# Fitting a minibinder to a bacterial cold-shock protein

The target, a bacterial cold-shock protein: MATGTVKWFNASKGFGFIASQDFPKDVFVHITAVKNAGLETLEEGQMVEFDAEPDRKDPSRTSAQNLKAI

The starting binder, 92 residues long: SNYILHKLGIDASKESVKIRNLARKILNGEKKVSVTLNLAGMELDIDTKGGNASIIVEDDFVLVEFEHDGKTYYLFIDAETFEPDLFLLVEQ

A model of the two together, with the target as the first chain:
């Protein structure tokens, strides 16, 4: 599990990014992962825990899974 | 620092074929794409091989993150309709 702060999230398009000191690049997050966590959206500045996983379509990019608001 | 994603007003009608072809290539798994699009009054060069662009693919959309004139943009393309939106990332 890693921690980060939501950099921005666009709920109408269903994606955003998390800034985390644990990773050199911002971590992509899809609205599916947000809804799986029982949340409707993420707000800029919101703190989250997450698992960073290689993206299934582009393994060079990491994506957030198993989100938890903290 | 705070970031805001600004949706830019675009008329993509003249570029619809290029945008559809770009999205289809990406959805078919192509990772090396190059296209020039005239959107929002700008000539935007998108080239993943040249390093100014990266691709995010989801079941419901294609997203292209790219740099132009020192700014970060996101081209969002709906995977079903191929309707595009263009966003500028602004740091406050």
């Amino acid at each position: 599990m890693a921690t980060g702060t939501v950099k921005w999230f666009n709920a109408s398009k269903g994606f955003g990014f998390i800034a985390s000191q644990d990773f050199p690049k911002d971590v992509f997050v899809h609205i599916t992962a947000v809804k799986n966590a029982g949340l409707e959206t993420l707000e800029e500045g919101q703190m989250v825990e997450f698992d960073a996983e290689p993206d299934r379509k582009d393994p060079s990019r990491t994506s957030a899974q198993n989100l938890k608001a903290i | 620092s705070n970031y805001i994603l600004h949706k830019l007003g675009i008329d993509a009608s003249k570029e619809s074929v290029k945008i559809r072809n770009l999205a289809r290539k990406i959805l078919n798994g192509e990772k090396k794409v190059s296209v020039t699009l005239n959107l929002a009054g700008m000539e935007l060069d998108i080239d993943t091989k040249g390093g100014n662009a990266s691709i995010i693919v989801e079941d419901d959309f294609v997203l292209v993150e790219f740099e132009h004139d020192g700014k970060t943009y996101y081209l969002f393309i709906d995977a079903e309709t191929f309707e595009p939106d263009l966003f500028l990332l602004v740091e406050q």

The site centers on the target's aromatic strand residues Trp8, Phe15, Phe17, Phe28 and His30, accompanied by its charged Lys7, Lys13, Glu44, Asp55, Lys57 and Arg61. The binder meets them mostly with its own strands. All structures and outcomes here are computed, not measured.

Each mutant is built on the running best, initially the starting binder, and compared with it. Target residues are marked as such; all others are the binder's.

## Loops and strands around the aromatic patch

Problem: What does the loop edit D60T do?

Solution: Predicted binding is reduced. Asp60 hydrogen-bonds to target His30, whereas Thr60 finds no lasting partner, suggesting that the carboxylate suits this histidine better.

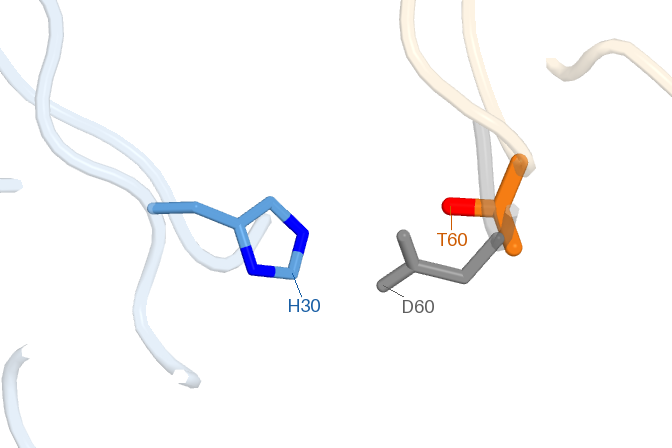
D60T beside target His30, with the old side chain gray, the new one orange and the target blue. In every panel, a dashed line is a polar contact in that particular model; the text follows the consensus of the predictions, so the two can differ.

Problem: How does a mutant with L5Y in strand 1 and D59S in a loop fare?

Solution: It gives a predicted loss. Tyr5 rests on target Trp8 as leucine does, Ser59 drops a faint contact with target Lys57, and Asn2 leaves target Glu44. Neither edit can be blamed alone.

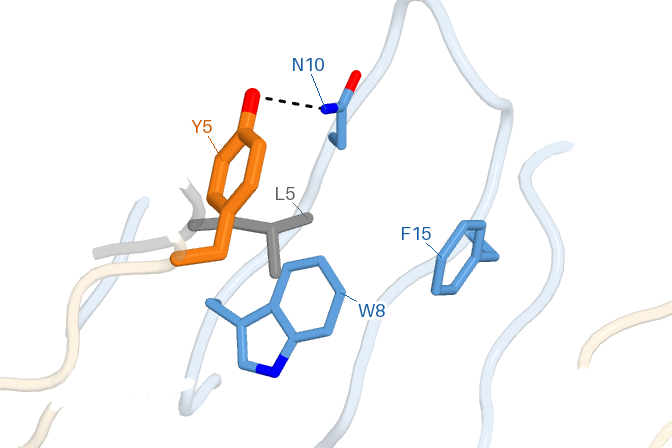
L5Y with target Trp8, Asn10 and Phe15.

Problem: What happens when L63F puts a ring on strand 5?

Solution: The predicted loss is large. Leu63 lies against target Phe15, but the mutant cannot be placed reliably on the target. The ring may be too bulky here.

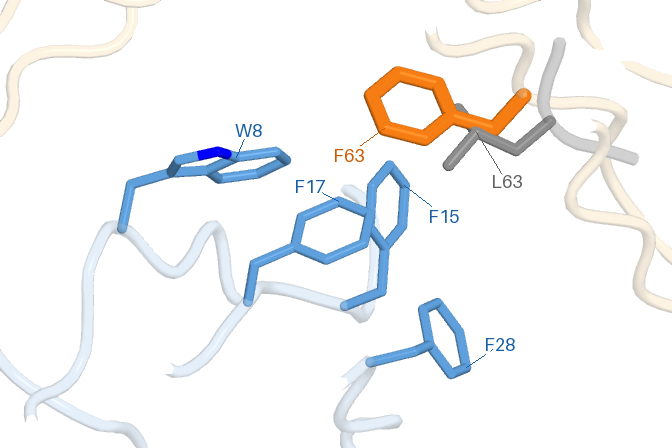
L63F with target Trp8, Phe15, Phe17 and Phe28.

Problem: What comes of reversing two charges, with K7E in strand 1 and K31D in a loop?

Solution: Predicted binding is improved, and both edits enter the running best. Position 7 has no stable contact before or after. Lys31's hydrogen bond to the backbone of target Lys57 gives way to a glancing contact, while the Gly29 backbone gains a bond to that lysine. Glu58 also no longer sits near the like-charged target Asp55. A more negative binder may suit the site's lysines, though the edits cannot be credited separately.

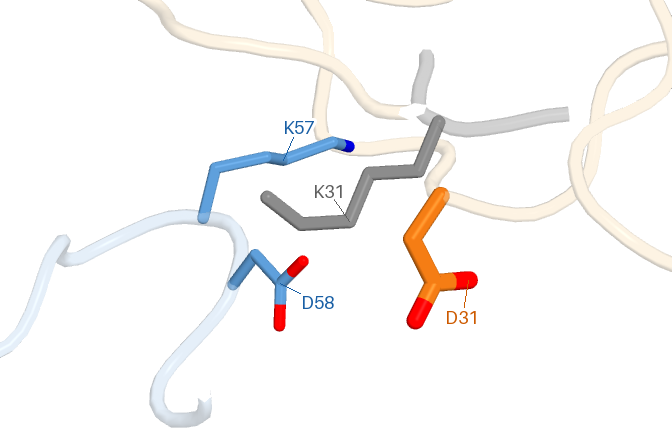
K31D with target Lys57 and Asp58.

Problem: Does N2Y, in strand 1, make a difference?

Solution: Predicted binding is essentially unchanged, so Asn2 stays. Both residues lean on target Glu44, and tyrosine gives up a backbone hydrogen bond to it at no evident cost.

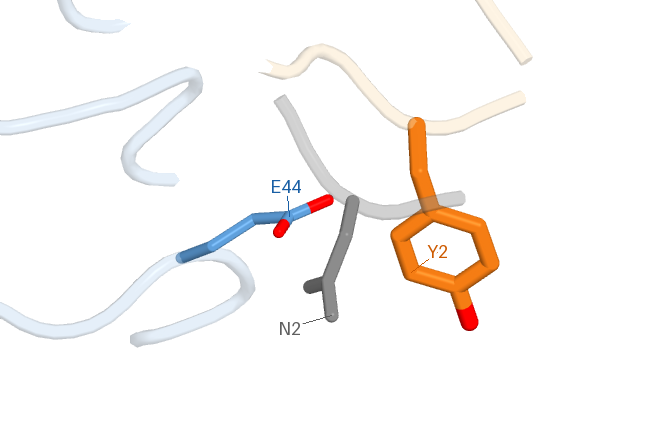
N2Y beside target Glu44.

Problem: What about Y3W in strand 1 with E58V in strand 4?

Solution: The pair is computed to be unfavorable. Trp3 still covers target Lys7 and Trp8 but loses a backbone bond to target Glu44. Val58 retains target Phe28 and loses target His30, as does Asp60. Weaker engagement of that histidine may contribute.

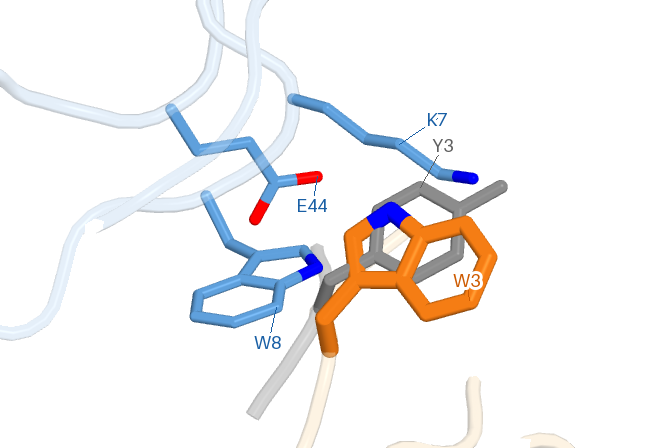
Y3W with target Lys7, Trp8 and Glu44.

## The sheet over the target's phenylalanines

Problem: How does F61I, an aromatic-to-aliphatic edit in strand 5, turn out?

Solution: It is predicted to destabilize the complex greatly. Phe61 spans target Phe15, Phe28 and His30. Isoleucine misses target Phe28, and a new hydrogen bond from Glu58 to target Ser63 does not compensate. A broad ring probably bridges these aromatics better.

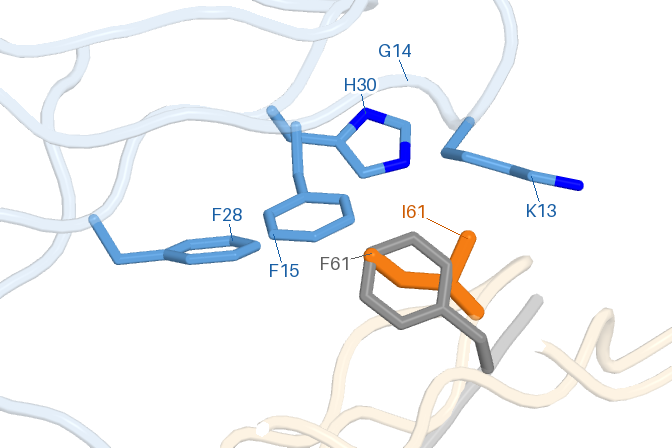
F61I with target Phe15, Phe28 and His30.

Problem: What do L63I and E65D, both in strand 5, do together?

Solution: They bring a predicted loss. Ile63 keeps target Phe15 but exchanges target Phe17 for Phe28, while Asp65 preserves the salt bridge to target Arg61. Altered branching or shorter reach could be responsible.

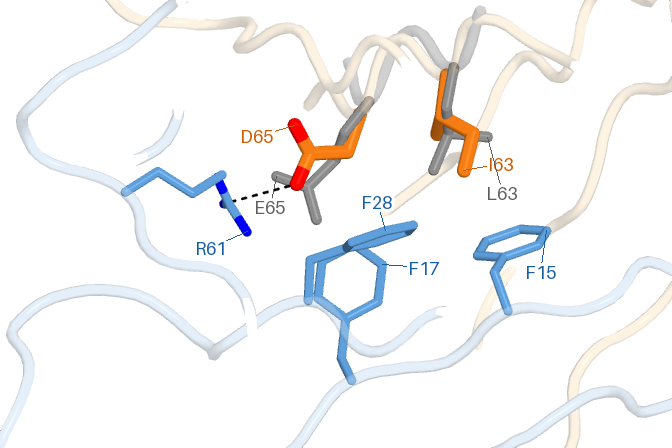
L63I and E65D with target Phe15, Phe17, Phe28 and Arg61.

Problem: I55Y adds a ring to strand 4, and Y74L removes one from strand 6. What results?

Solution: Predicted binding is sharply reduced. Tyr55 presses on target Lys57 and Asp58, which isoleucine only grazes. Leu74 keeps target Trp8 and Phe17 and adds target Phe15, although Ile56 loses target Phe17. These contacts do not readily explain so large a drop.

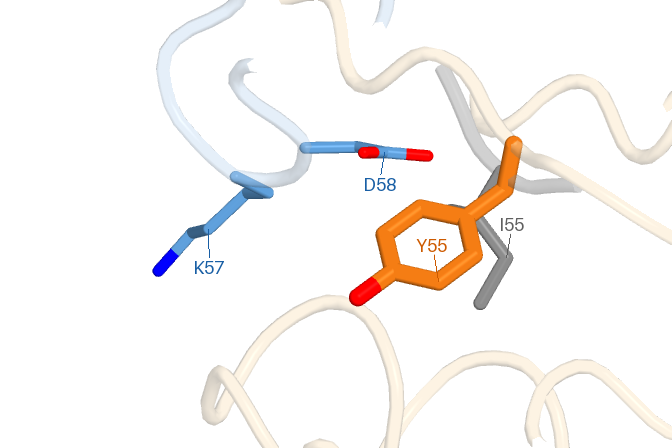
I55Y with target Lys57 and Asp58.

Problem: What follows when I56L moves a side-chain branch in strand 4?

Solution: The edit is computed to be unfavorable. Leucine keeps isoleucine's contacts with target Phe17 and Phe28 and also meets target Asp55. Placing hydrocarbon against that carboxylate may carry a cost.

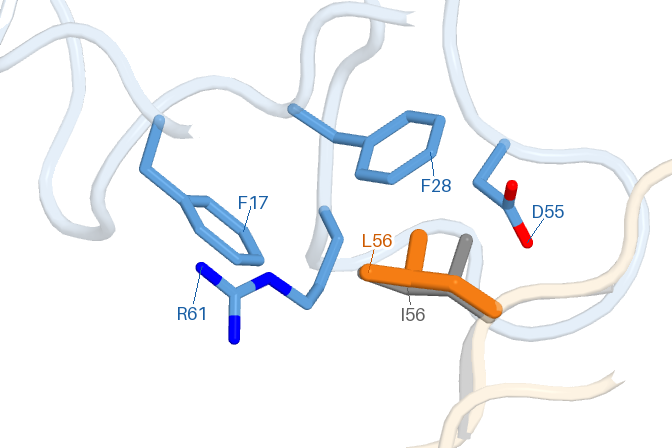
I56L with target Phe17, Phe28, Asp55 and Arg61.

Problem: What if L63G removes a strand 5 side chain?

Solution: A large predicted loss follows. Leucine's contacts with target Phe15 and Phe17 vanish, the binder shifts, and Ile56 leaves target Phe28. Taken with L63F, this suggests a space that fits leucine closely, though glycine may also loosen the strand.

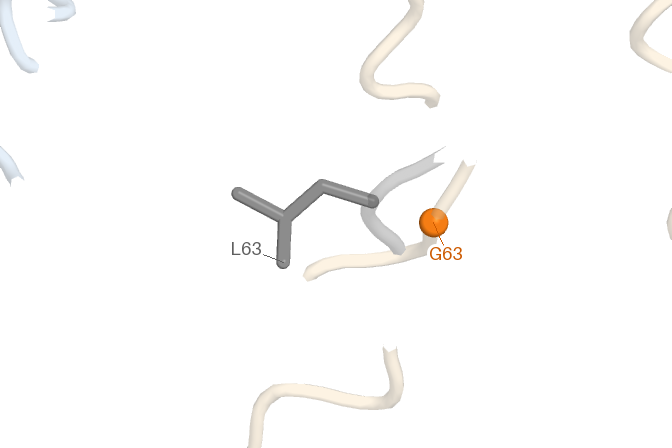
L63G, with the old binder overlaid on the new pose and no target residue near enough to draw.

Problem: How does Y3Q in strand 1 combine with F61V in strand 5?

Solution: The mutant is computed to be strongly unfavorable. Gln3 hydrogen-bonds to target Lys7 but abandons target Trp8. Val61 loses target Phe15 and Phe28 and only brushes target His30. This agrees with F61I, although either edit could contribute.

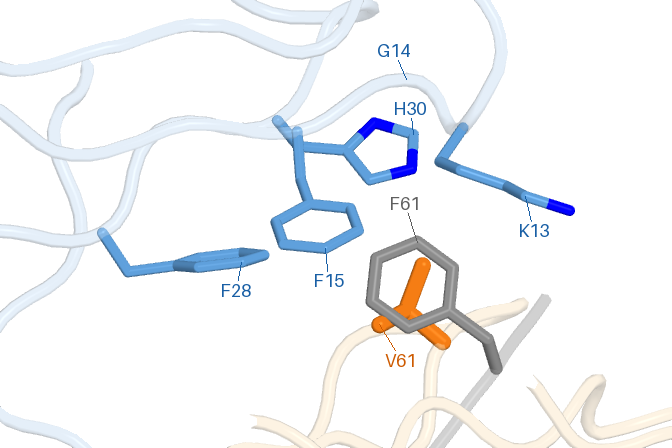
F61V with target Phe15, Phe28 and His30.

Problem: What is the effect of the loop edit E30L together with L63V?

Solution: Predicted binding is reduced. Leu30 lacks Glu30's backbone bond to target Lys57, Val63 holds target Phe15 without Phe17, and the binder repositions. Valine may be too short, but its effect is not isolated.

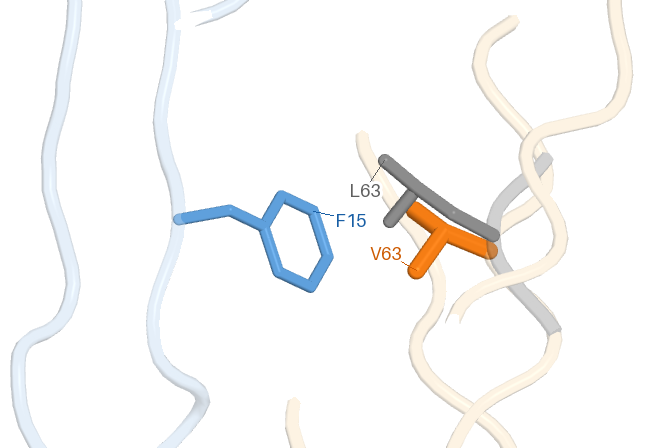
L63V near target Phe15, with the old binder overlaid on the new pose.

## The flanks near target Arg61 and Trp8

Problem: What does S54F, which replaces a hydroxyl with a ring in strand 4, do?

Solution: It yields a predicted gain and joins the running best. Ser54 only skims target Asp58 and Arg61, whereas Phe54 settles against target Asp55 and Arg61. Aromatic rings pair well with arginine's flat, charged group, which may explain the gain. Elsewhere, Leu5 reaches target Phe15, Ile56 loses target Phe17, and Gly29 and Val57 release target Lys57.

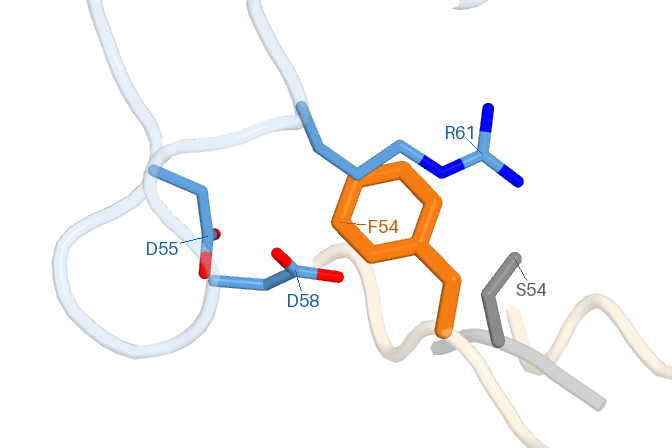
S54F with target Asp55, Asp58 and Arg61.

Problem: How does S1Y, at the amino terminus, fare?

Solution: Predicted binding is greatly reduced. Ser1 grazes target Glu44, while Tyr1 has no consistent partner. Tyr3 loses target Trp8, and Phe54 loses target Asp55 and Arg61, so the effect appears indirect.

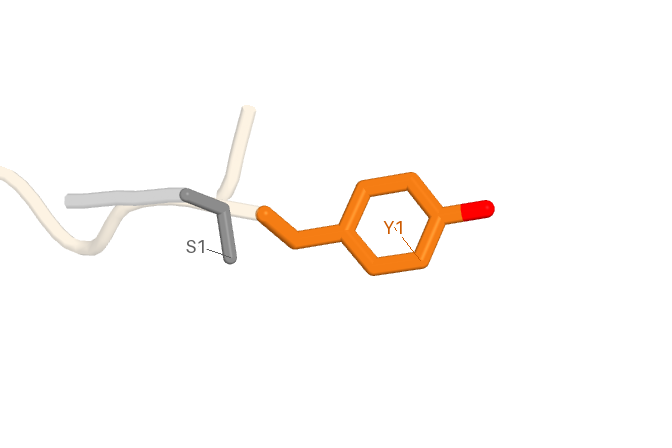
S1Y, with the old binder overlaid on the new pose and no target residue within drawing range.

Problem: What happens when I55Y is paired with V90E in strand 7?

Solution: Predicted binding is about the same, and neither edit is kept. Ile55 hardly reaches target Asp55, whereas Tyr55 lies along target Lys57 and adds a backbone hydrogen bond. Position 90 stays out of steady contact. Tyr3 leaving target Trp8 and Leu5 leaving target Phe15 may offset the additions.

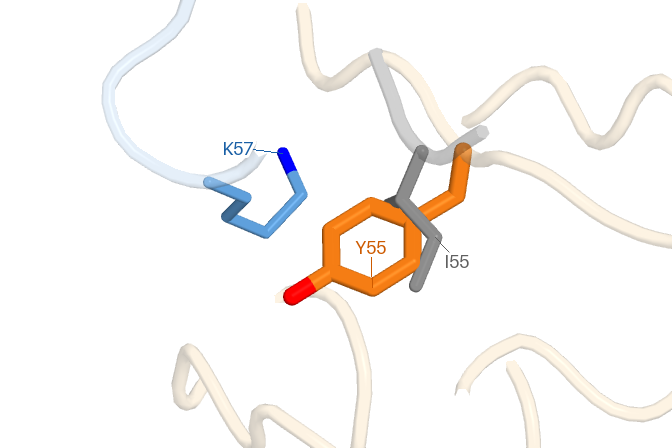
I55Y beside target Lys57.

Problem: What does Y3Q do on its own?

Solution: It is predicted to destabilize the complex severely. Glutamine again hydrogen-bonds to target Lys7 and loses target Trp8, and the binder changes position. A polar bond appears a poor substitute for ring-on-ring contact here.

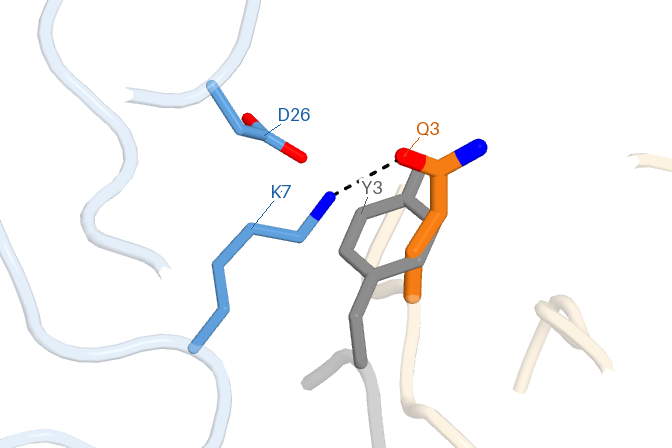
Y3Q with target Lys7 and Asp26, the old binder overlaid on the new pose.

Problem: N2S and L5A both shorten strand 1 side chains. What is the outcome?

Solution: The result is a predicted loss. Ser2 turns a marginal contact with target Glu44 into a hydrogen bond. Ala5 keeps target Trp8 but loses target Asn10 and Phe15, and Tyr3 slips off the tryptophan. Reduced nonpolar coverage plausibly outweighs the new bond.

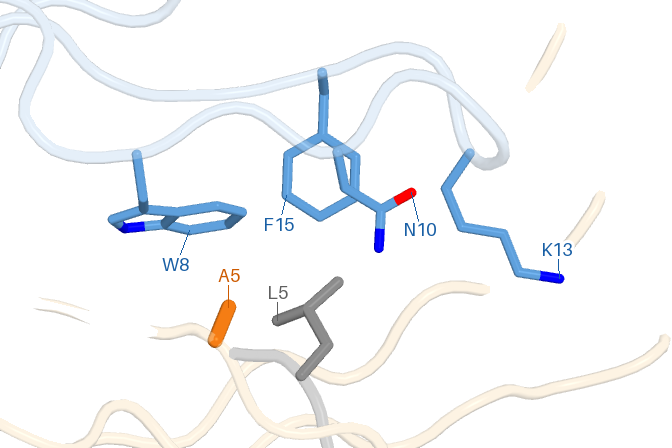
L5A with target Trp8, Asn10, Lys13 and Phe15.

Problem: What about G9P in a loop with F87M in strand 7?

Solution: This mutant is computed to be unfavorable. Neither residue at position 9 engages the target steadily. Met87 keeps target Lys13 and adds target Phe15, and Glu7 gains a salt bridge to that lysine, while Phe54 trades target Asp55 for Asp58. The contacts leave the loss unexplained.

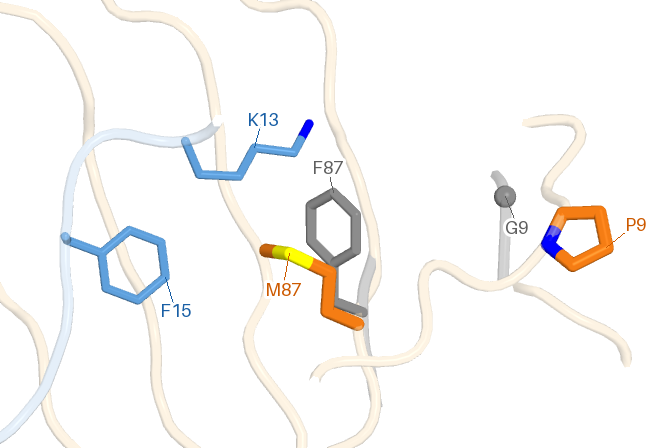
F87M and G9P with target Lys13 and Phe15.

## The whole interface

The best design carries K7E, K31D and S54F, with a confidently modelled interface and a large predicted gain over the start: SNYILHELGIDASKESVKIRNLARKILNGEDKVSVTLNLAGMELDIDTKGGNAFIIVEDDFVLVEFEHDGKTYYLFIDAETFEPDLFLLVEQ

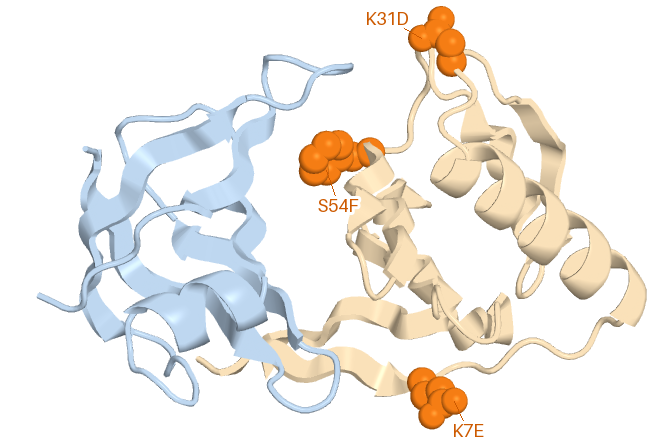
The final complex, with the target pale blue, the binder pale orange and side chains that differ from the start as orange spheres.

The predictions favor a closely fitted nonpolar surface over the target's aromatics. That means a ring at position 61 across target Phe15, Phe28 and His30, leucine at 63 against target Phe15, and isoleucine at 56 against target Phe28. Tyr3, Leu5, Tyr74 and Leu89 cover target Trp8, although only position 3 among them is edited alone.

Around this center, they favor an aromatic residue at 54 beside target Arg61 and aspartate at 60 for target His30. Acidic residues at 7 and 31 are favored as a pair. The best design also retains salt bridges from Glu65 to target Arg61 and from Asp85 to target Lys13, with Phe76 and Phe87 against that lysine.

The predictions disfavor enlarging or removing the side chain at 63, dropping the ring at 3 or 61, and placing tyrosine at 1. Even moving a branch at 56 brings a predicted loss, so shape appears to matter more to this target than extra contacts do.